The binder covers a surface of the DUF98 domain-containing protein from Planctomycetota where a helix runs through a loop into a strand, with further loops on either side. The patch mixes hydrophobic side chains, charged groups and accessible backbone.

Target sequence: MVGQFDFSSGTSESDVMGQMTSSGDSRVEIRELIDQFYHSPAEHSDLGEFEKQTTVPAPFDTLLDHNAHMTVTVESHHGQSVGVEVHRCRQHENWYSREITLVTSESKKVVQYGIVRLDTMALADEVWRRIESQQTPLGRVLIEHNVLREVQLLGLWKVHAGPSLAALMKCSVGDVTYGRTALIYCDSKPAIELLEIVAPESSLGAPPPGASPLGATS

Starting sequence of the 66-residue minibinder: NRRNRMTAEELLRTARRGLRTKMPPIERAAFLRHFEIKLAELDVEAEDPGTLRAIAEAYSRLRAQQ

Structure prediction before any mutation:
Amino acid sequence: MVGQFDFSSGTSESDVMGQMTSSGDSRVEIRELIDQFYHSPAEHSDLGEFEKQTTVPAPFDTLLDHNAHMTVTVESHHGQSVGVEVHRCRQHENWYSREITLVTSESKKVVQYGIVRLDTMALADEVWRRIESQQTPLGRVLIEHNVLREVQLLGLWKVHAGPSLAALMKCSVGDVTYGRTALIYCDSKPAIELLEIVAPESSLGAPPPGASPLGATS
Amino acid sequence: NRRNRMTAEELLRTARRGLRTKMPPIERAAFLRHFEIKLAELDVEAEDPGTLRAIAEAYSRLRAQQ
Repeated sequence: MVGQFDFSSGTSESDVMGQMTSSGDSRVEIRELIDQFYHSPAEHSDLGEFEKQTTVPAPFDTLLDHNAHMTVTVESHHGQSVGVEVHRCRQHENWYSREITLVTSESKKVVQYGIVRLDTMALADEVWRRIESQQTPLGRVLIEHNVLREVQLLGLWKVHAGPSLAALMKCSVGDVTYGRTALIYCDSKPAIELLEIVAPESSLGAPPPGASPLGATS
Repeated sequence: NRRNRMTAEELLRTARRGLRTKMPPIERAAFLRHFEIKLAELDVEAEDPGTLRAIAEAYSRLRAQQ
């Protein structure tokens, strides 16, 4: 008997209906997120090759392996604010999706790629209308409407950048980086599904002060 | 059913999930602030007293965690 259903989080999945097993317990499926903008196996390779991970190496672990919004984490790592660039969006039935990058405000570095898939039925009509208008950033709409937000890390991924990811991230095809899948609950409802990929190590810049492993030049 | 208001049961589940979630201090502070807003919006006369007591206890523990 595997008995792998314990879990400090085991009872919390009543809202997500996740199951706790050694695999397949994520509500968010990475293939479905990629399918929003990459519609075939060949097109999936245009974004990249993805390998599920239990852990990721430093510094990616501090960037990805947590239950917090990525914006806070990447801003802290790069020491400056980031803006969101929306490259594509689509809506099909109740699902709204965006392909985005996060760009540092001062150095103009692309620090993160993302696919956001939002269940419009999980949001109040007023909140959705403001998000749909694109006149106010999604996170600001949620804050202004006092939406109680919770981030849940669902999976970690090793990524070999395909041509499309490399172009958007301004890195090289074949570069190794890491990403995560995550779910944001809004007012206790599972609402926003995320694939988030950070820039490759060569693009991350100097490690935090005092964290250089080999005295690398920065 | 696309309302902003949460039920007491939803708040309790959220609090319990928050107690089990490792959050950075900034995210925990934001989570608590918004939790307090939702708590203040509850119609206490419409909710089960036992659930309300459980929420109060969970909230107290959330505040104590940093």

Every structure here is computed, and every binding outcome is inferred from those models, not measured. Initially, two binder helices gather around target L148, while binder R17 and K38 form salt bridges with target E150 and D187, respectively. Each trial is compared with the parent sequence, meaning the best design up to that point.

## Trial 1: A30I

A30I appears beneficial to predicted binding. In binder helix 2, alanine makes no steady target contact, whereas isoleucine just reaches target I143 and R149, perhaps extending the hydrophobic contact surface. The binder shifts, and its R2 and F31 lose contact with target M121 and E150, respectively. A30I is carried forward.

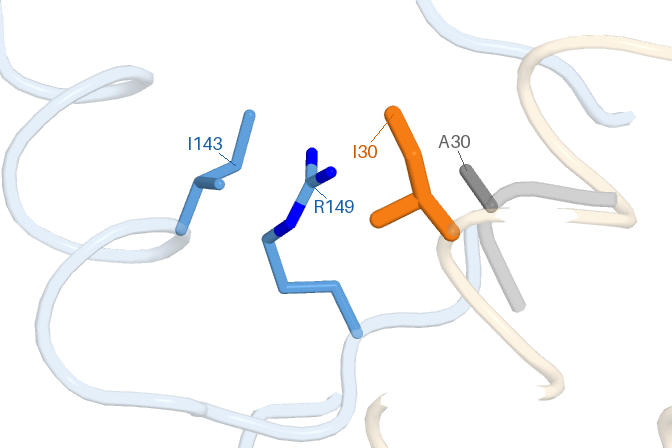
A30I near target I143 and R149, with the old side chain gray, the new one orange and target residues blue. Dashes in these pictures mark polar contacts in a single prediction; only those that persist from model to model count as bonds in the text.

## Trial 2: H34L

Relative to the parent sequence, H34L makes the predicted interaction much weaker. This helix 2 histidine hydrogen-bonds to the backbone of target I143 and V147 and rests against I143, N146 and L148. Leucine's side chain cannot form such bonds, which may explain why the variant has no reliable placement. H34 stays.

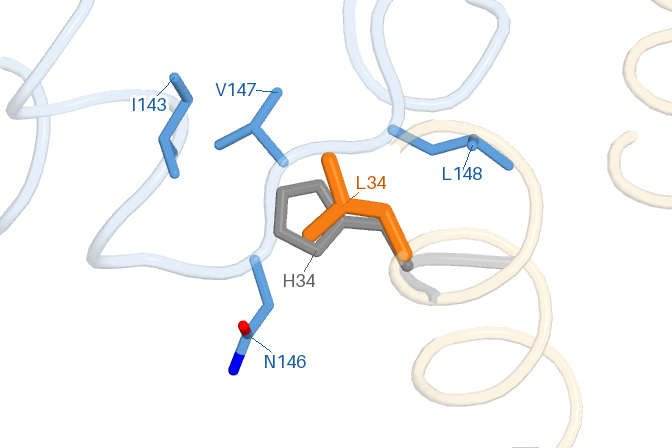
H34L overlaid on the parent pose, with target I143, N146, V147 and L148.

## Trial 3: N4W, M6Y, F31R

Together, N4W, M6Y and F31R make modelled binding much weaker. In the parent, binder N4 grazes target A124 and D187, M6 lies against target L148, D187 and S188, and F31 also meets L148. The variant's position is uncertain. Arginine beside a leucine is plausibly unfavorable, but no mutation is isolated, and none is kept.

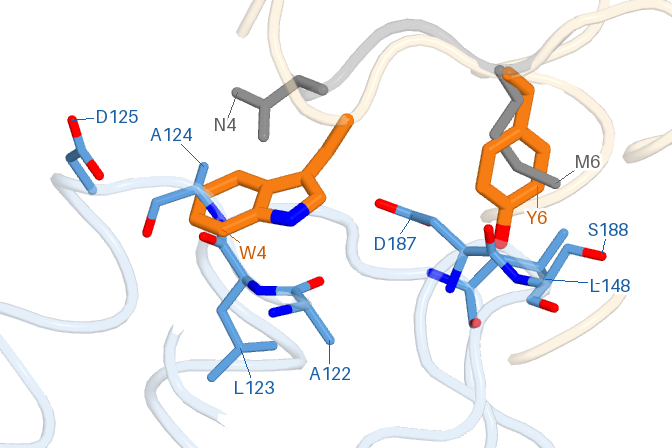
M6Y and N4W on the parent pose, near target A124, L148, D187 and S188.

## Trial 4: E27Y, F31L, K38A

The E27Y, F31L and K38A mutations severely compromise predicted affinity. These helix 2 positions previously engage target A68 and H69 (E27), L148 (F31), and N146, L148 and D187 (K38). No dependable complex emerges. Losing the D187 salt bridge may contribute, although the effects cannot be separated. All are discarded.

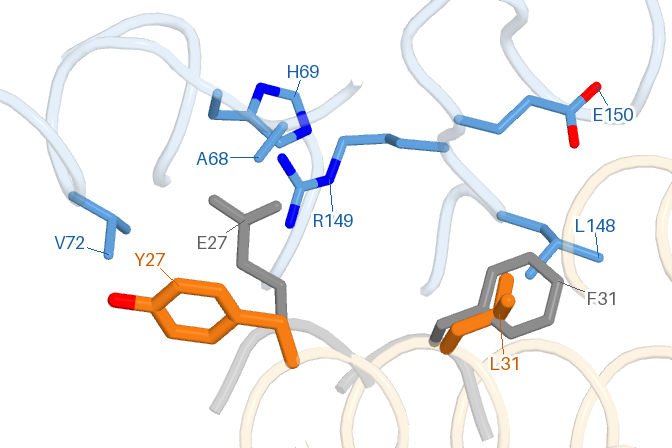
E27Y and F31L on the parent pose, near target A68, H69 and L148.

## Trial 5: R17F

R17F appears highly beneficial to predicted binding. In helix 1, arginine pairs with target E150, contacts Y185 and hydrogen-bonds to S188; phenylalanine instead lies against E150 and V151. As the binder shifts, its R13 gains a hydrogen bond to target S188, and its K22 backbone bonds to target N67. A flat ring may suit this strand better than a flexible cation. R17F joins the parent sequence.

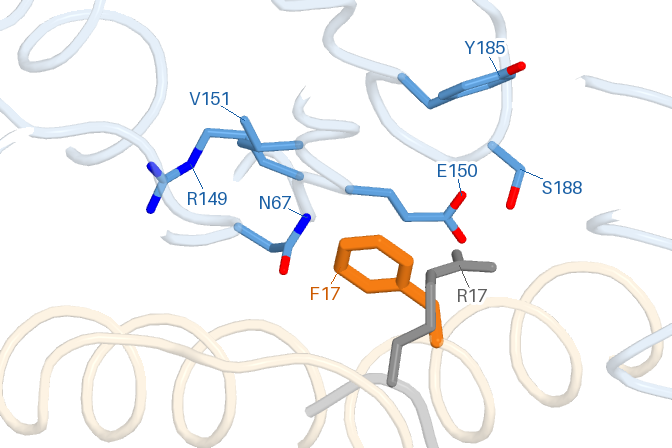
R17F with target N67, E150, V151, Y185 and S188.

## Trial 6: P24M

Relative to the parent sequence, P24M greatly weakens the modelled interaction. Proline, in the loop between binder helices 1 and 2, contacts target H66 and L214, while the methionine variant cannot be placed with confidence. Proline's rigidity may hold this loop in shape, and it is retained.

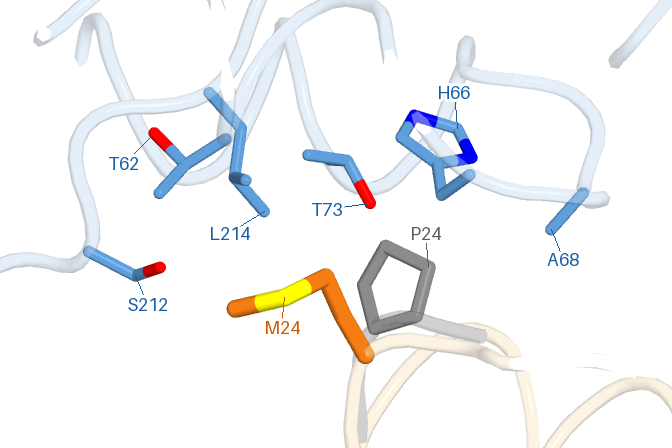
P24M on the parent pose, near target H66, A68 and L214.

## Trial 7: R16Q, T21A, I37Q

R16Q, T21A and I37Q together make predicted binding stronger. Before and after, binder position 16 has no steady partner, 21 contacts target N67, and 37 contacts target N146. A shift brings binder F17 against target N67, and binder P24 and E27 against target V72. This added packing may explain the gain, which cannot be assigned to one mutation. All three are carried forward.

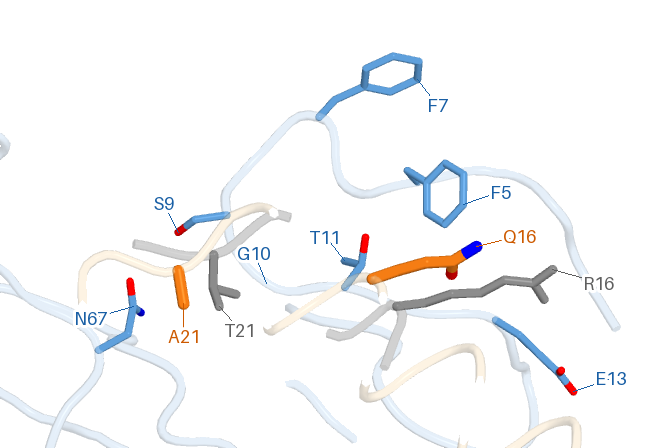
R16Q and T21A with target residues including F5, F7 and N67.

## Trial 8: I30M

The I30M mutation compromises predicted affinity. Both side chains rest on target I143, but the binder moves and its E27 loses a salt bridge to target R149. The stiffer, branched isoleucine may seat helix 2 better, and it remains.

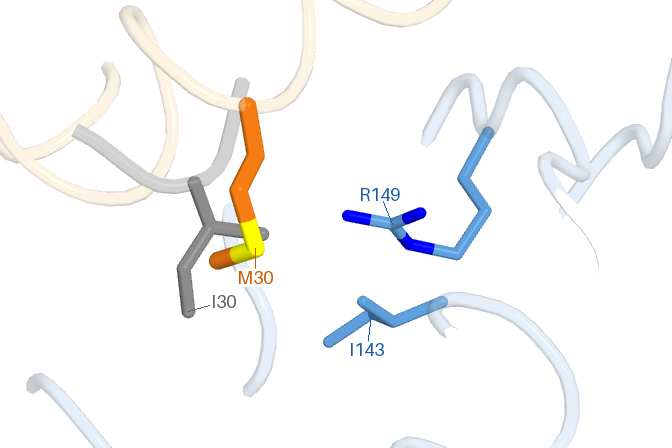
I30M with target I143 and R149.

## Trial 9: L11N

L11N appears highly detrimental to modelled binding. This helix 1 leucine only brushes target L148, yet the variant has no well-defined bound position. The interface contacts do not explain so large an effect; a polar asparagine might disturb the binder's own hydrophobic packing. L11 stays.

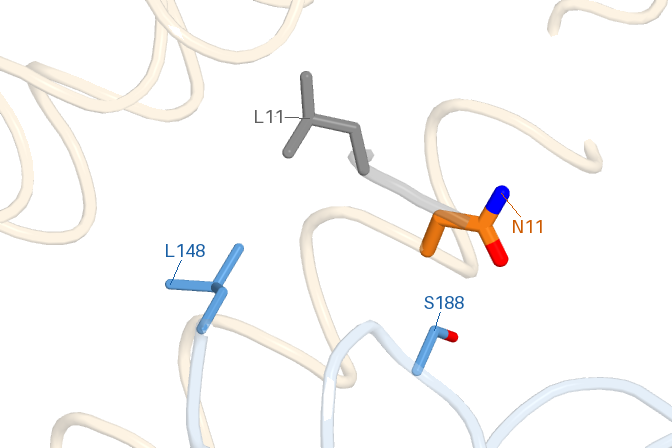
L11N on the parent pose, near target L148 and S188.

## Trial 10: H34F

Relative to the parent sequence, H34F makes the computed interaction far weaker. Phenylalanine keeps a ring but cannot reproduce histidine's hydrogen bonds to the backbone of target I143 and V147, and placement becomes unreliable. Together with H34L, this suggests that hydrophobic bulk alone is insufficient here. H34 is kept.

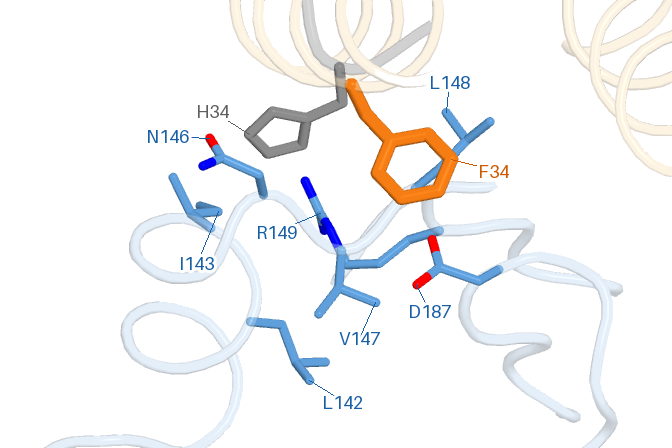
H34F on the parent pose, near target I143, N146, V147 and L148.

## Trial 11: E27M

E27M makes predicted binding much weaker. Methionine preserves glutamate's packing against target A68 and V72 but not its salt bridge with R149, suggesting that the charge matters. The binder also shifts: its M6 leaves target L148 and D187, and its E10 leaves target S188 and approaches the like-charged D187. E27 is retained.

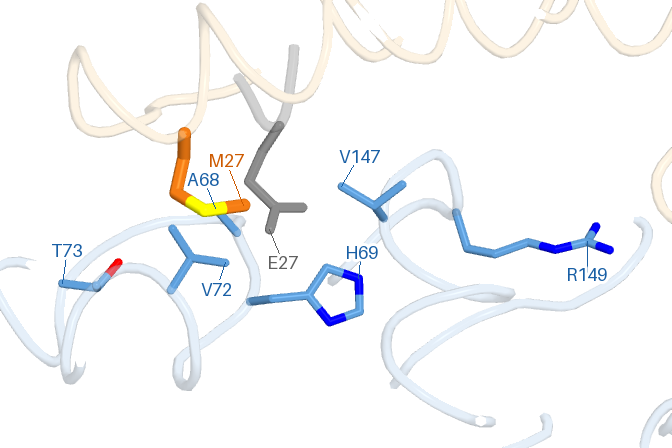
E27M with target A68, V72 and R149.

## Trial 12: T14Y

The T14Y mutation sharply reduces predicted affinity. Threonine, in helix 1, contacts target L148; tyrosine packs more widely and hydrogen-bonds to the backbone of target L148, Y185, D187 and S188. These added contacts do not account for the result. Binder R13 loses its bond to target S188, possibly through crowding. T14 stays.

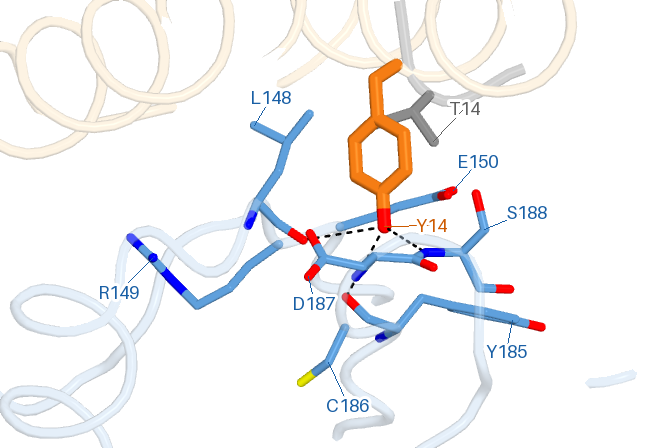
T14Y with target L148, Y185, D187 and S188.

## Trial 13: E10I, R13M, Q16W

The combination of E10I, R13M and Q16W appears strongly detrimental to predicted binding. In the parent's helix 1, E10 contacts target S188, R13 bonds to target E150 and S188, and Q16 has no regular partner. The variant lacks a credible docked arrangement, perhaps reflecting lost polar bonds, though individual effects are unresolved. None is kept.

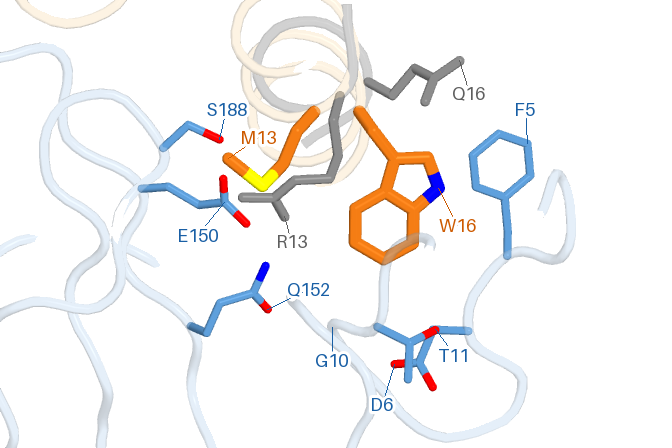
R13M and Q16W on the parent pose, near target E150, Q152 and S188.

## Trial 14: F17R, E27Y, K38L

Relative to the parent sequence, F17R, E27Y and K38L make the modelled interaction far weaker. They remove the ring lying against target N67 and E150 to Q152, along with the salt bridges to target R149 and D187. Any of these losses could underlie the uncertain placement. The parent sequence stands.

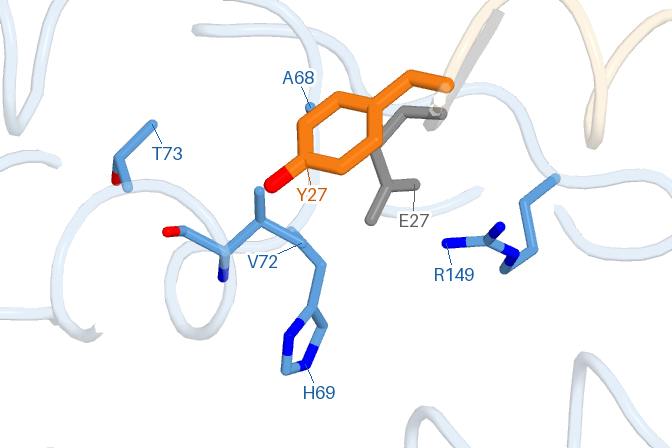
E27Y on the parent pose, near target A68, V72 and R149.

## Trial 15: F17K

F17K makes computed binding much weaker. Phenylalanine spans target N67, E150, V151 and Q152, whereas lysine yields no reliable complex. Both lysine and arginine fare worse than the ring, suggesting that packing outweighs charge pairing here despite the nearby target E150. F17 remains.

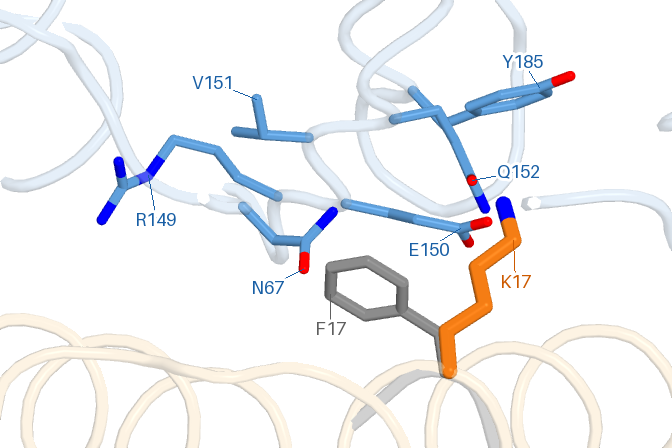
F17K on the parent pose, near target N67, E150, V151 and Q152.

## Trial 16: T14Q, A21K, E27Y

The T14Q, A21K and E27Y mutations severely compromise predicted affinity. Larger side chains replace the small ones facing target L148 and N67, and the glutamate paired with target R149 disappears. Crowding or lost charge could explain the poorly defined complex, but this trial cannot distinguish them. All are dropped.

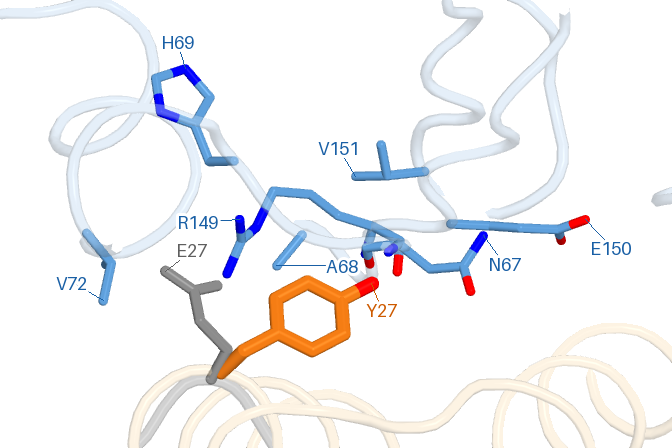
E27Y on the parent pose, near target N67, A68, V72 and R149.

## Trial 17: L11F, T14N, K38R

L11F, T14N and K38R together appear highly detrimental to predicted binding. All three original residues border target L148, and binder K38 also bonds to target D187 and the N146 backbone. The variant is not confidently placed despite keeping the positive charge. Altered shape around L148 may be responsible, with no single mutation implicated. None is adopted.

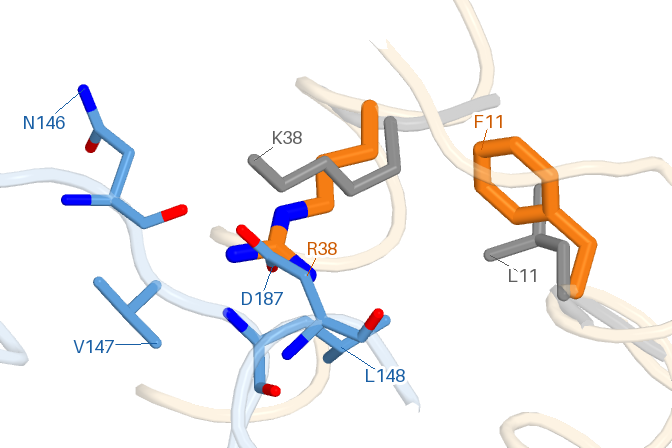
K38R and L11F on the parent pose, near target N146, V147, L148 and D187.

## The resulting design

The best design comes from trial 7 and carries R16Q, R17F, T21A, A30I and I37Q. It is predicted to bind much more strongly than the starting design, through a confidently modelled interface.

Final sequence: NRRNRMTAEELLRTAQFGLRAKMPPIERAIFLRHFEQKLAELDVEAEDPGTLRAIAEAYSRLRAQQ

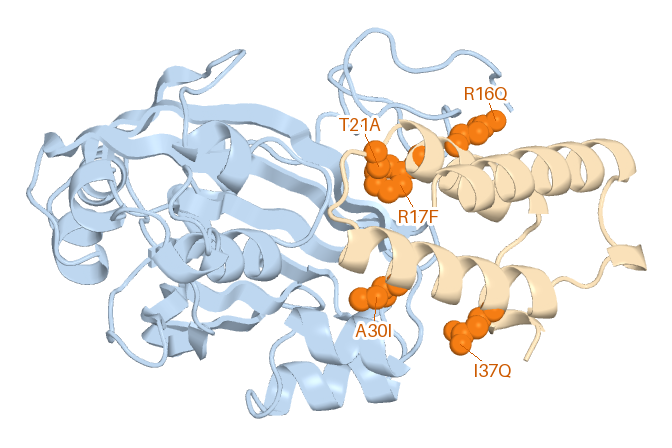
The final complex, with the target pale blue, the binder pale orange and side chains that differ from the start as orange spheres.

The predictions favor a binder that surrounds target L148 with M6, T14, F31, H34, F35 and K38, lays an aromatic ring at position 17 along target E150 to Q152, and sets isoleucine at 30 against target I143. Polar anchors frame this packing: histidine at 34 for the target backbone, glutamate at 27 for target R149 and, although never tested alone, R13 and K38 for target E150 and D187.

They disfavor hydrophobic replacements for binder H34 or E27, a positive charge at 17, a bulky ring at 14 and methionine at 30. They also favor keeping binder L11 and P24, which may preserve the shape that presents the other side chains to the target.